The target is a ubiquitin-like domain-containing protein from bacteria, and the binder is an antibody Fv made of a VH and a VL.

Target sequence: MDNPNKPHRSLKVIVIYPPAANPFQDEIVSREETVGALKKRVLVAFGLTEGPQPDGSTTTYTLHHGKDELTDPSQSLGAIAGDKPVLQLKLAQQVTQGDGR

Starting VH and VL, with residues numbered sequentially along each chain: VH: QVQLVQSGAEVKKPGSSVKVSCRASGGTFGSYSVSWVRQAPGQGLEWMGGIITIDGYTHYAQKFQGRVTITADASTSTAYMELSSLRSEDTAVYYCARIGYQRIGGQYTFKNAFGYWGQGTLVTVSS VL: AIRMTQSPSSVSASVGDRVTITCRASQSILTILAWYQQKPGKAPKLLIYSASSLLSGVPSRFSGSGSGTDFTLTISSLQPEDFATYYCQQDFSSPYTFGPGTKVDIK

Backbone model:
């Protein structure tokens, strides 16, 4: 599917968040986009916010590629995808209890 | 509400080219993709290629690589598909289609299936 | 490219019948599958996206299911206006291929 006018091989990103009815999809992502930048866009798309909750707990979210958590927010998506044209990720909610719970 | 309006029917000779236009109204032109799909008489739907309008990225089905060129003009909210070296088997209705979306929170780059279709442009290639 | 197949190629049914159409992908496309209805002389219309999500304004007698490689469109009680050809399409990876279509005829 090579196109001589295409400046760079594109990356399609799919992020599954099981509570959501539909996955996040972006057909064209720069392979240089970082995990951190993607996470911000994905949270906005799902209407999710991180931080303290009224019950004293804290909610955060993590991105996963297969079984591996993506822990480096500066890592590029291209490095994770390798030669693949589609990158499938999962978004998971993490809840930590407040002190004394 | 997005509406897609295509240019009128064309009759072409083999070996020539055709350029079909697709003008969008409603919504922002630079925030979506436009695809081109054709349907020969009595046949199914065949995806040809598409363009992401914000950065001009194009992608094509291998069958049409080298013969199809898809472009967009943001100033007129219009996408174009040009097919060269026409043959009688290129006789078809050519549709433009825009990916629809659904809202999940603040949706910016979500793209869902083709929810918006032009009316179709019949291109007849006769010798 | 991901090859899409549909079954049956055509079906004749009576008003009120339950009609089931299947679509298969040559590799996993997760749930990134759409269903379209096309009547003669008209552009296709999107019915279902993401395998099971019904587009606003589509009658509730239409439903979709499946994930991975196997997908189903069901019309629970066929109506005269449902005479059409139905196409599946994967929107997982370019080129975004369509199935060959299933023609539904009303007896």
């Amino acid at each position: 599917m090579d196109n001589p006018n295409k400046p760079h091989r594109s990356l399609k990103v799919i992020v599954i968040y099981p509570p959501a009815a539909n996955p996040f999809q972006d057909e064209i992502v720069s392979r240089e986009e970082t995990v951190g930048a993607l996470k911000k866009r994905v949270l906005v798309a799902f209407g999710l916010t991180e931080g303290p909750q009224p019950d004293g707990s804290t909610t955060t979210y993590t991105l996963h590629h297969g079984k591996d958590e993506l822990t480096d927010p500066s890592q590029s998506l291209g490095a994770i995808a390798g030669d693949k044209p589609v990158l499938q990720l999962k978004l998971a909610q993490q809840v930590t209890q407040g002190d004394g719970r | 509400q997005v509406q897609l309006v295509q240019s009128g029917a064309e009759v072409k000779k083999p070996g020539s080219s055709v350029k079909v236009s697709c003008r969008a109204s409603g919504g922002t032109f630079g925030s979506y993709s436009v695809s081109w799909v054709r349907q020969a008489p009595g046949q199914g739907l065949e995806w040809m290629g598409g363009i992401i309008t914000i950065d001009g990225y194009t992608h094509y089905a291998q069958k049409f690589q080298g013969r199809v060129t898809i472009t967009a003009d943001a100033s007129t909210s219009t996408a174009y598909m040009e097919l060269s070296s026409l043959r009688s088997e290129d006789t078809a209705v050519y549709y433009c289609a825009r990916i629809g979306y659904q809202r999940i929170g603040g949706q910016y780059t979500f793209k869902n299936a083709f929810g918006y279709w032009g009316q179709g442009t019949l291109v007849t290639v006769s010798s | 490219a991901i090859r899409m197949t549909q079954s049956p190629s055509s079906v004749s049914a009576s008003v009120g019948d339950r009609v089931t159409i299947t679509c298969r992908a040559s590799q996993s496309i997760l749930t990134i599958l759409a269903w379209y209805q096309q009547k003669p002389g008209k552009a296709p219309k999107l019915l279902i996206y993401s395998a099971s999500s019904l587009l606003s304004g589509v009658p509730s007698r239409f439903s979709g299911s499946g994930s991975g490689t196997d997908f189903t469109l069901t019309i629970s009680s066929l109506q005269p206006e449902d005479f059409a050809t139905y196409y599946c399409q994967q929107d997982f990876s370019s080129p975004y291929t369509f199935g060959p279509g299933t023609k539904v005829d009303i007896k």

Whenever this page speaks of stronger or weaker binding, it means a computer model's prediction, and the structures are modelled too; nothing here has been measured.

The first mutant carries two VH changes, Asp55Met in CDR-H2 and Gly106Asp in CDR-H3. It is predicted to weaken binding, so the parent remains the starting design. One change swaps an acid for a greasy side chain, and the other puts an acid where there was no side chain at all. Neither the parent nor the mutant is placed on the target with any confidence, so there are no contacts to explain the drop, and the two changes can't be separated.

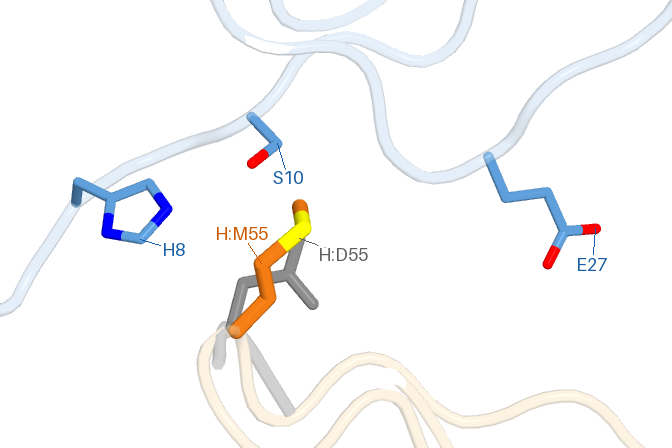
VH Asp55Met, with the old side chain in gray, the new one in orange and the target's His8, Ser10 and Glu27 in blue; the old binder is laid onto the new pose. Each close-up shows one of several predicted models, with close polar atoms joined by dashes; the discussion ignores those that don't recur across predictions.

The next mutant has a single change in CDR-H3, VH Ile99Val. Predicted binding is about the same, and the parent is kept. Valine is one carbon smaller than isoleucine and just as nonpolar, so a small effect is unsurprising. The models still give no dependable position for this residue against the target.

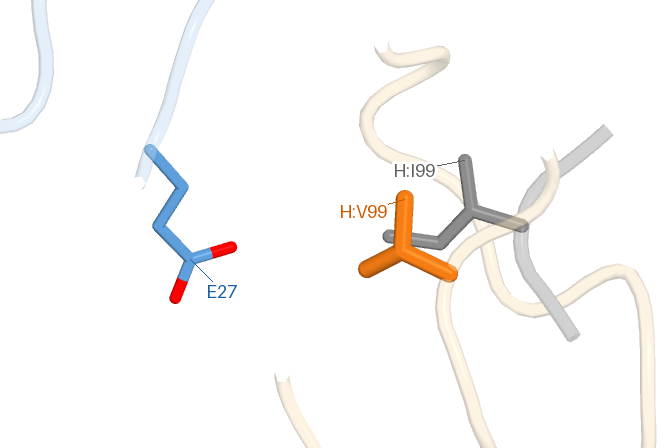
VH Ile99Val, drawn with the target's Glu27.

Three changes come together in the following mutant: VH Tyr57Trp in CDR-H2, VH Phe110Thr in CDR-H3 and VL Ser93Phe in CDR-L3. It is expected to be a weaker binder than the parent, which stays in place. The set enlarges one aromatic, removes another and adds a third on the VL. With no reliable pose before or after, the contacts don't show which of these matters.

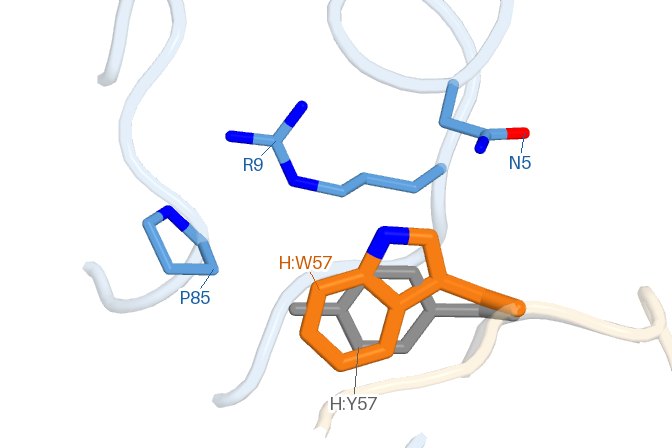
VH Tyr57Trp near the target's Asn5, Arg9 and Pro85, with the old binder laid onto the new pose.

VH Lys111Ile, in CDR-H3, is tested alone. Predicted binding is weaker, and the parent keeps its lysine. The change trades a long, positively charged side chain for a branched, nonpolar one. That alters both charge and shape, but the modelled poses are too uncertain to say which one counts.

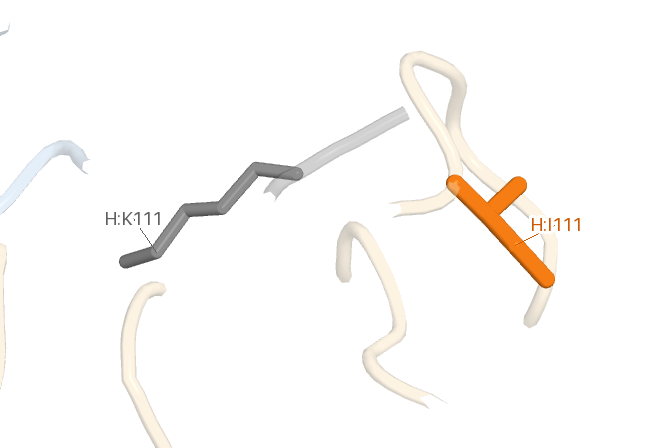
VH Lys111Ile, with the old binder laid onto the new pose and no target residue close enough to be drawn.

Another triple mutant stays within the VH: Ser33Asp in CDR-H1, with Phe110Tyr and Asn112His in CDR-H3. It is predicted to weaken binding, and none of the three is carried forward. Ser33Asp adds a negative charge, Phe110Tyr adds only a hydroxyl to the ring, and Asn112His brings in a larger polar ring. The effect belongs to the group, since no trustworthy contacts single out one member.

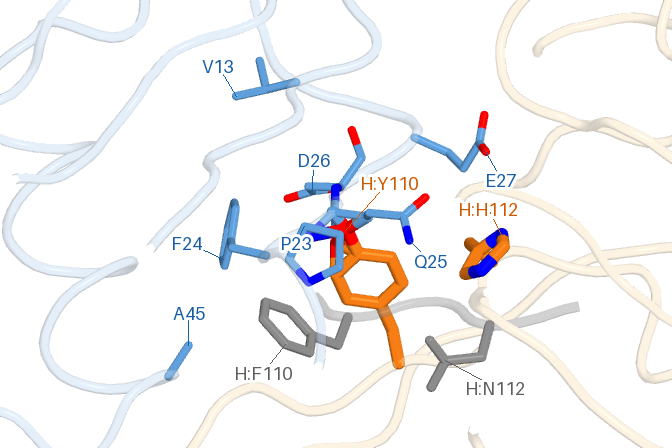
VH Phe110Tyr and Asn112His, with the target's Val13, Pro23, Phe24, Gln25, Asp26, Glu27 and Ala45.

On the VL, Leu30His changes a CDR-L1 residue from nonpolar to polar. The mutant is expected to be a weaker binder, so Leu30 stays. The loss of greasy surface may be the cause, though the models don't yet place this residue reliably on the target.

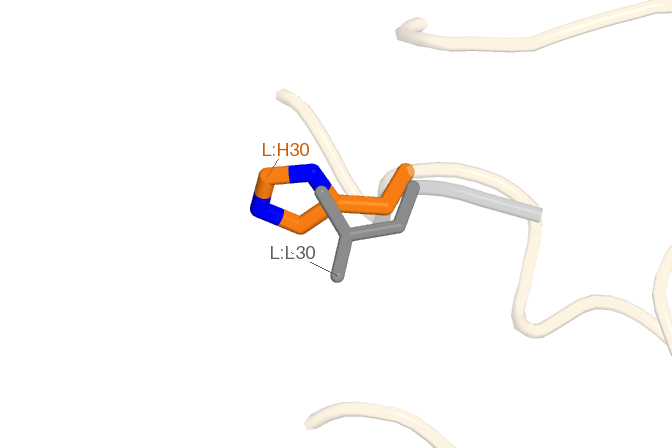
VL Leu30His, with the old binder laid onto the new pose and no target residue close enough to be drawn.

VL Tyr96Asp, in CDR-L3, replaces a large aromatic side chain with a small acidic one. Predicted binding is weaker, and the parent is unchanged. The swap gives up the ring and adds a negative charge in one step. Without a dependable pose, the contacts can't tell us which of the two does the harm.

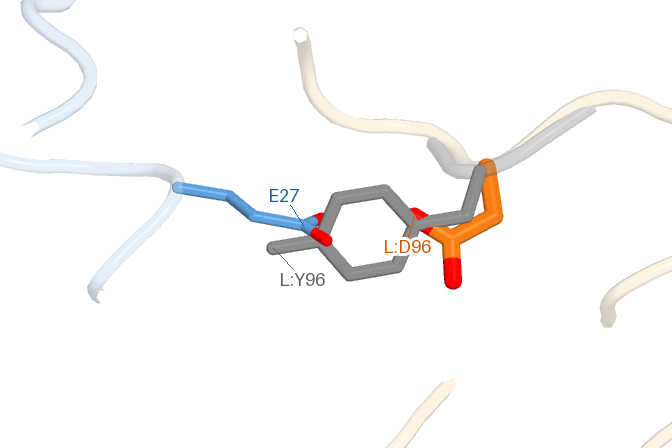
VL Tyr96Asp beside the target's Glu27, with the old binder laid onto the new pose.

VH Ile54Arg puts a long, positively charged side chain into CDR-H2 in place of a nonpolar one. This mutant is predicted to strengthen binding and becomes the new parent. Ile54 had no reliable position, whereas Arg54 is modelled in slight contact with the target's Ile28. So light a touch hardly accounts for the gain, and the reason remains open.

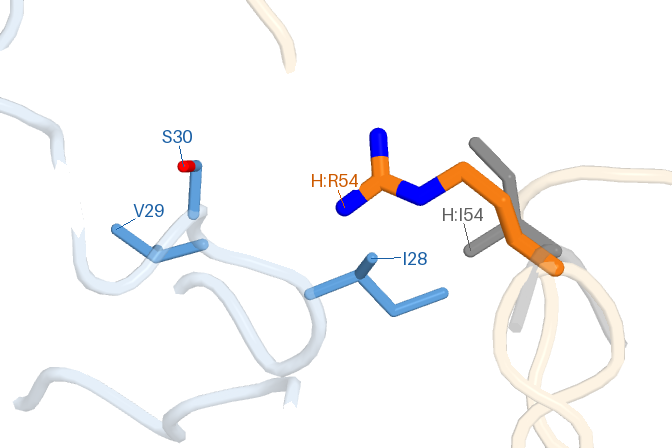
VH Ile54Arg near the target's Ile28, Val29 and Ser30, with the old binder laid onto the new pose.

With Arg54 in place, VH Gln107Asn shortens a polar CDR-H3 side chain by one carbon. Predicted binding hardly moves, and Gln107 is retained. In the parent, Gln107 lightly meets the target's Arg41 and Val44; Asn107 makes no lasting contact. Little was there to lose, which probably explains the flat result.

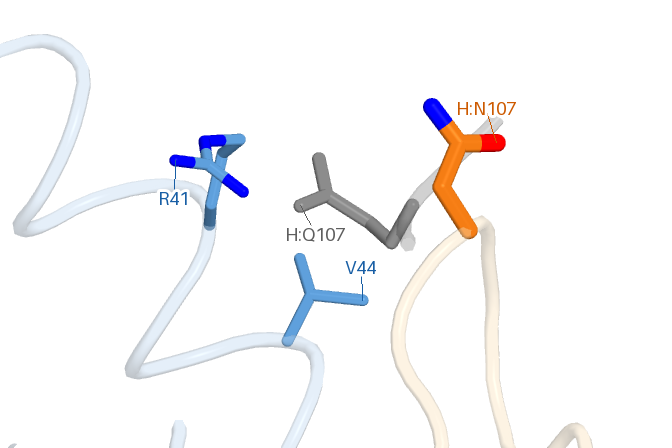
VH Gln107Asn by the target's Arg41 and Val44.

VH Tyr57Thr returns to CDR-H2, this time as a lone change that removes the aromatic ring. The mutant is predicted to bind about as well as the parent, which keeps Tyr57. The tyrosine only brushes the target's Pro7 and Ser10, and the threonine only brushes Arg9 and Ser10. Elsewhere, VH Ile104 gains a nonpolar contact with the target's Val44. One weak set of contacts at position 57 seems to have replaced another.

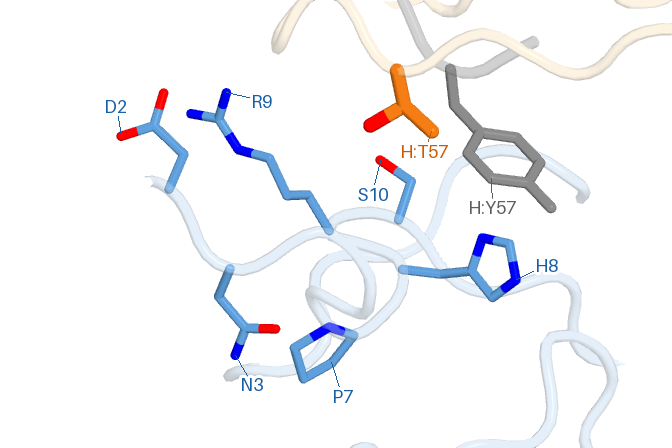
VH Tyr57Thr among the target's Asp2, Asn3, Pro7, His8, Arg9 and Ser10.

The next mutant combines three VH changes: Ser31Arg in CDR-H1, Tyr57Glu in CDR-H2 and Ile104Leu in CDR-H3. It is expected to be a stronger binder, and all three pass into the new parent. Ser31 had no lasting contact, while Arg31 forms a salt bridge with the target's Asp26, although it also lies near the like-charged Arg41. Glu57 settles against the target's Arg9, where opposite charges should suit each other, and its side chain hydrogen-bonds to the backbone of Ser10. Leu104 now rests on the target's Ala45 and Phe46. The gain belongs to the trio, as nothing here separates its members.

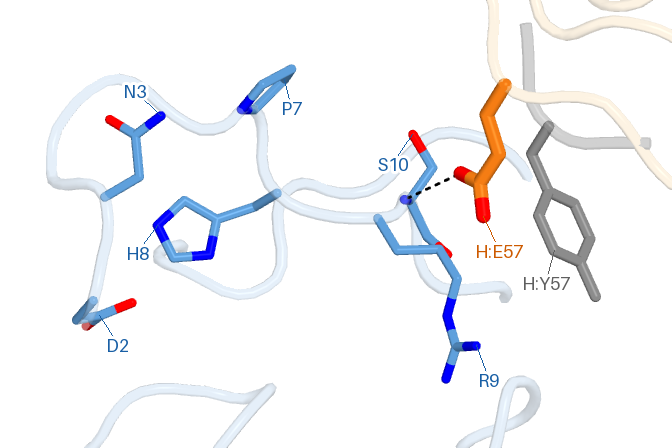
VH Tyr57Glu among the target's Asp2, Asn3, Pro7, His8, Arg9 and Ser10.

Two nonpolar changes follow, VH Gly105Leu in CDR-H3 and VL Leu30Val in CDR-L1. Predicted binding stays level, and neither is adopted. Gly105 is loosely near the target's Val44, Ala45, Phe46 and Gly47, but Leu105 reaches only Val44, and loosely. On the VL, Leu30 lies against the target's Gln88, while Val30 lies against Ile16. The mutant also loses the contacts of VH Leu104 with Phe46 and of VH Gln107 with Val44, as well as the close approach of VH Arg31 to Arg41. These mixed shifts may roughly cancel out.

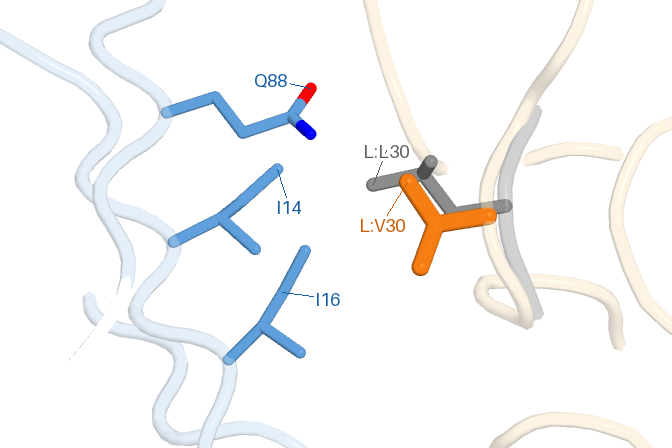
VL Leu30Val with the target's Ile14, Ile16 and Gln88.

Another triple mutant takes in both chains: VH Arg31Leu in CDR-H1, VL Ser50Ala in CDR-L2 and VL Phe92Ile in CDR-L3. Predicted binding is far weaker, and the parent keeps all three residues. There, VH Arg31 has its salt bridge with the target's Asp26, and VL Ser50 lies loosely near Asn22, Pro23 and Gln25. The ring of VL Phe92 covers Ile14 while its backbone hydrogen-bonds to Lys12. In the mutant, none of the three positions is modelled with confidence. Losing a charge, a hydroxyl and an aromatic ring together could plausibly be costly, but the share of each is unknown.

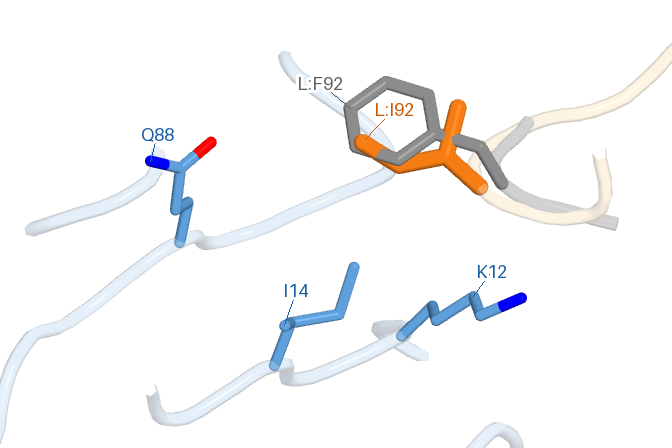
VL Phe92Ile with the target's Lys12, Ile14 and Gln88.

VH Glu57Thr now tests the CDR-H2 acid by itself. The mutant is predicted to weaken binding, so Glu57 stays. Thr57 gives up the contact with the target's Arg9 and the hydrogen bond to the Ser10 backbone, and merely grazes His8 and Ser10. VH Leu104 also loses Phe46, and VL Tyr96 loses a hydrogen bond to Glu27. Removing the negative charge beside Arg9 is a likely cause.

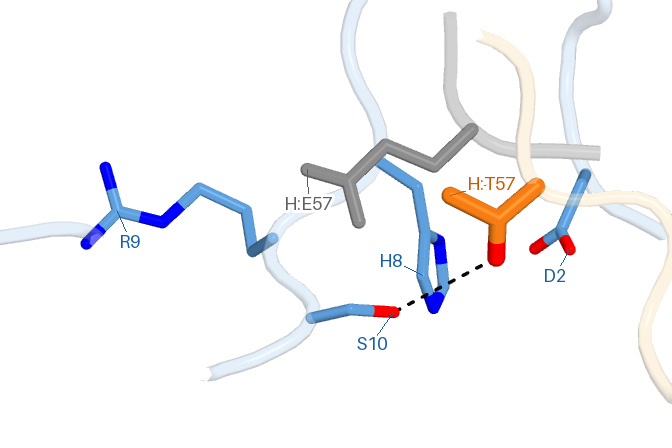
VH Glu57Thr with the target's Asp2, His8, Arg9 and Ser10.

Two CDR-H3 changes arrive together, VH Tyr108Gly and VH Asn112Thr. Predicted binding is stronger, and both enter the new parent. Neither old residue had a lasting contact; Gly108 now sits lightly by the target's Ala45, and Thr112 still touches nothing for long. The binder as a whole shifts on the target. VH Lys111 gains a salt bridge with Glu27 and a contact with Gln25, while VH Leu104 leaves Phe46, VH Gln107 leaves Val44 and VH Arg31 moves away from the like-charged Arg41. The benefit may therefore come through the new placement more than through the changed residues themselves.

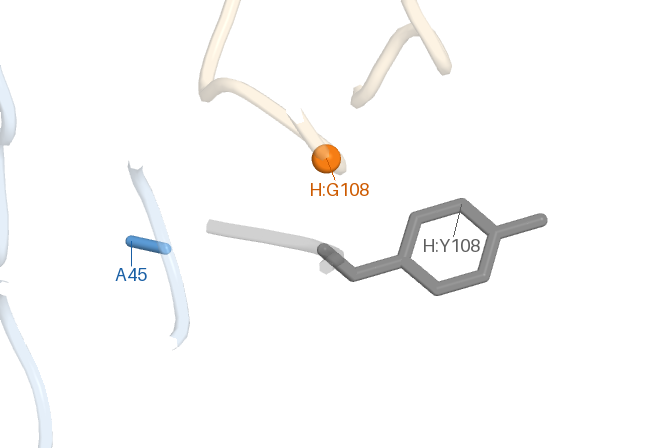
VH Tyr108Gly beside the target's Ala45, with the old binder laid onto the new pose.

VH Glu57Thr is tried again in this shifted parent. Once more the mutant is expected to be a weaker binder, and Glu57 is kept. Here the glutamate lies against the target's Arg9 and hydrogen-bonds to both the backbone and the side chain of Ser10. Thr57 has only a faint contact with Ile28, and VH Arg31 loses its own contact with Ile28. The shorter, uncharged side chain again seems a poor partner for Arg9.

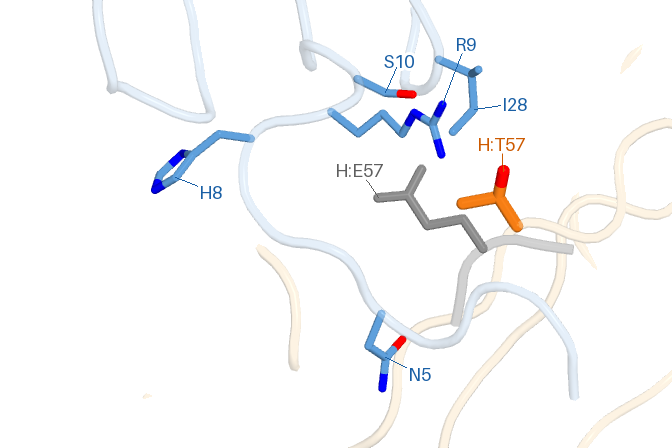
VH Glu57Thr with the target's Asn5, His8, Arg9, Ser10 and Ile28.

The same Glu57Thr change is then paired with VH Phe110Lys in CDR-H3. Predicted binding is far weaker than the parent's, and neither change is taken up. Phe110 had been nestled against the target's Asn22 and Phe46, and in the mutant neither position has a dependable pose. Glu57Thr alone costs less in this same parent, so the extra loss points to Phe110Lys. Putting a charge in place of an aromatic ring beside Phe46 is a plausible reason.

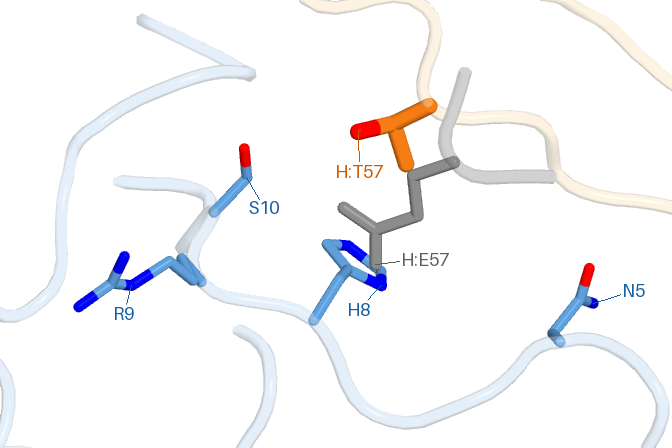
VH Glu57Thr, from the mutant that also carries Phe110Lys, with the target's Asn5, His8, Arg9 and Ser10.

VH Lys111Ala cuts a long, charged CDR-H3 side chain down to a methyl group. The mutant is predicted to strengthen binding and becomes the parent. Lys111 had a salt bridge with the target's Glu27 and a contact with Gln25, but it also sat close to the like-charged Lys12. Ala111 gives up the salt bridge and keeps Gln25. On the VL, Ser50 exchanges a hydrogen bond to Asn22 for one to Gln25, and the backbone of Phe92 loses its hydrogen bond to Lys12. Relief from the charge clash with Lys12 may outweigh what is lost, though the contacts alone don't settle it.

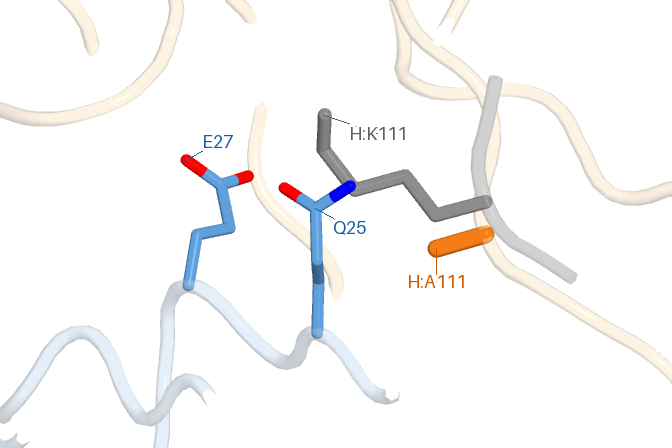
VH Lys111Ala beside the target's Gln25 and Glu27.

This last parent is the best design overall, and its predicted binding is far stronger than that of the starting design. It carries seven changes, all in the VH: Ser31Arg, Ile54Arg, Tyr57Glu, Ile104Leu, Tyr108Gly, Lys111Ala and Asn112Thr. Its interface is modelled with moderate confidence.

Final VH and VL: VH: QVQLVQSGAEVKKPGSSVKVSCRASGGTFGRYSVSWVRQAPGQGLEWMGGIITRDGETHYAQKFQGRVTITADASTSTAYMELSSLRSEDTAVYYCARIGYQRLGGQGTFATAFGYWGQGTLVTVSS VL: AIRMTQSPSSVSASVGDRVTITCRASQSILTILAWYQQKPGKAPKLLIYSASSLLSGVPSRFSGSGSGTDFTLTISSLQPEDFATYYCQQDFSSPYTFGPGTKVDIK

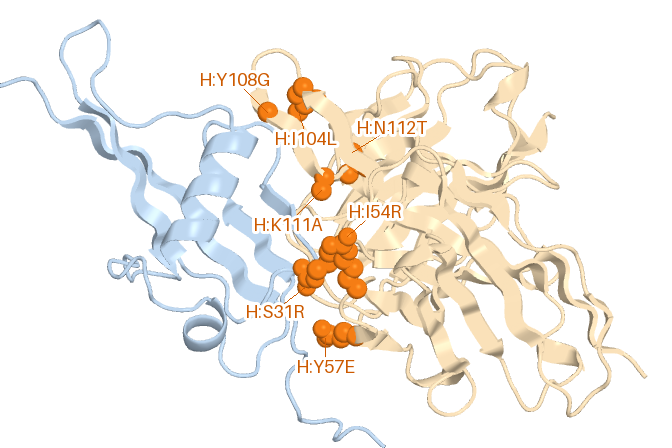
The whole final complex, with the target in pale blue, the binder in pale orange and the side chains that differ from the start as orange spheres.

The predictions favor a binder that meets this target with a few well-placed polar groups around a nonpolar core. The clearest lesson is at VH position 57, which wants an acid. Glutamate there reaches the target's Arg9 and Ser10, and replacing it with threonine weakens predicted binding in two different parents. Tyrosine and threonine had looked equivalent before the glutamate came in.

At VH position 31, a long, positively charged side chain looks suitable. In the final model, Arg31 hydrogen-bonds to Ser10 and to the backbone of Ile28, and also lies against Ile28. The evidence is softer, because arginine arrived with two other changes and leucine was tried only within a group. Arg54 helped on its own, but the final model shows no notable contact for it, so its role remains unexplained.

VH position 110 calls for an aromatic, nonpolar residue. Phe110 fills a patch formed by the target's Asn22, Pro23, Ala45 and Phe46, and lysine there appears costly. Threonine and tyrosine were tested only alongside other changes, so they say less. Next to it, position 111 favors a small side chain: alanine improves on lysine, while isoleucine did worse than lysine in the starting design, where the pose was uncertain. Losing charge is therefore not a sure gain at this position, and bulk may matter too.

On the VL, the target's Ile14 is the center of a greasy surface covered by Leu30, Ile32 and Phe92. Histidine at position 30 is predicted to be worse, whereas valine, tested with another change, made little difference. Tyr96 is best left alone: it hydrogen-bonds to the target's Glu27, and aspartate there, which would set acid near acid, is predicted to weaken binding. Ser50 and Ser53 add hydrogen bonds to Gln25 and Asn22, but neither has been tested by itself.

What to avoid follows from the same picture: a charge in the pocket around Phe46, an acid facing Glu27, a positive charge crowding Lys12, and the loss of the acid that faces Arg9.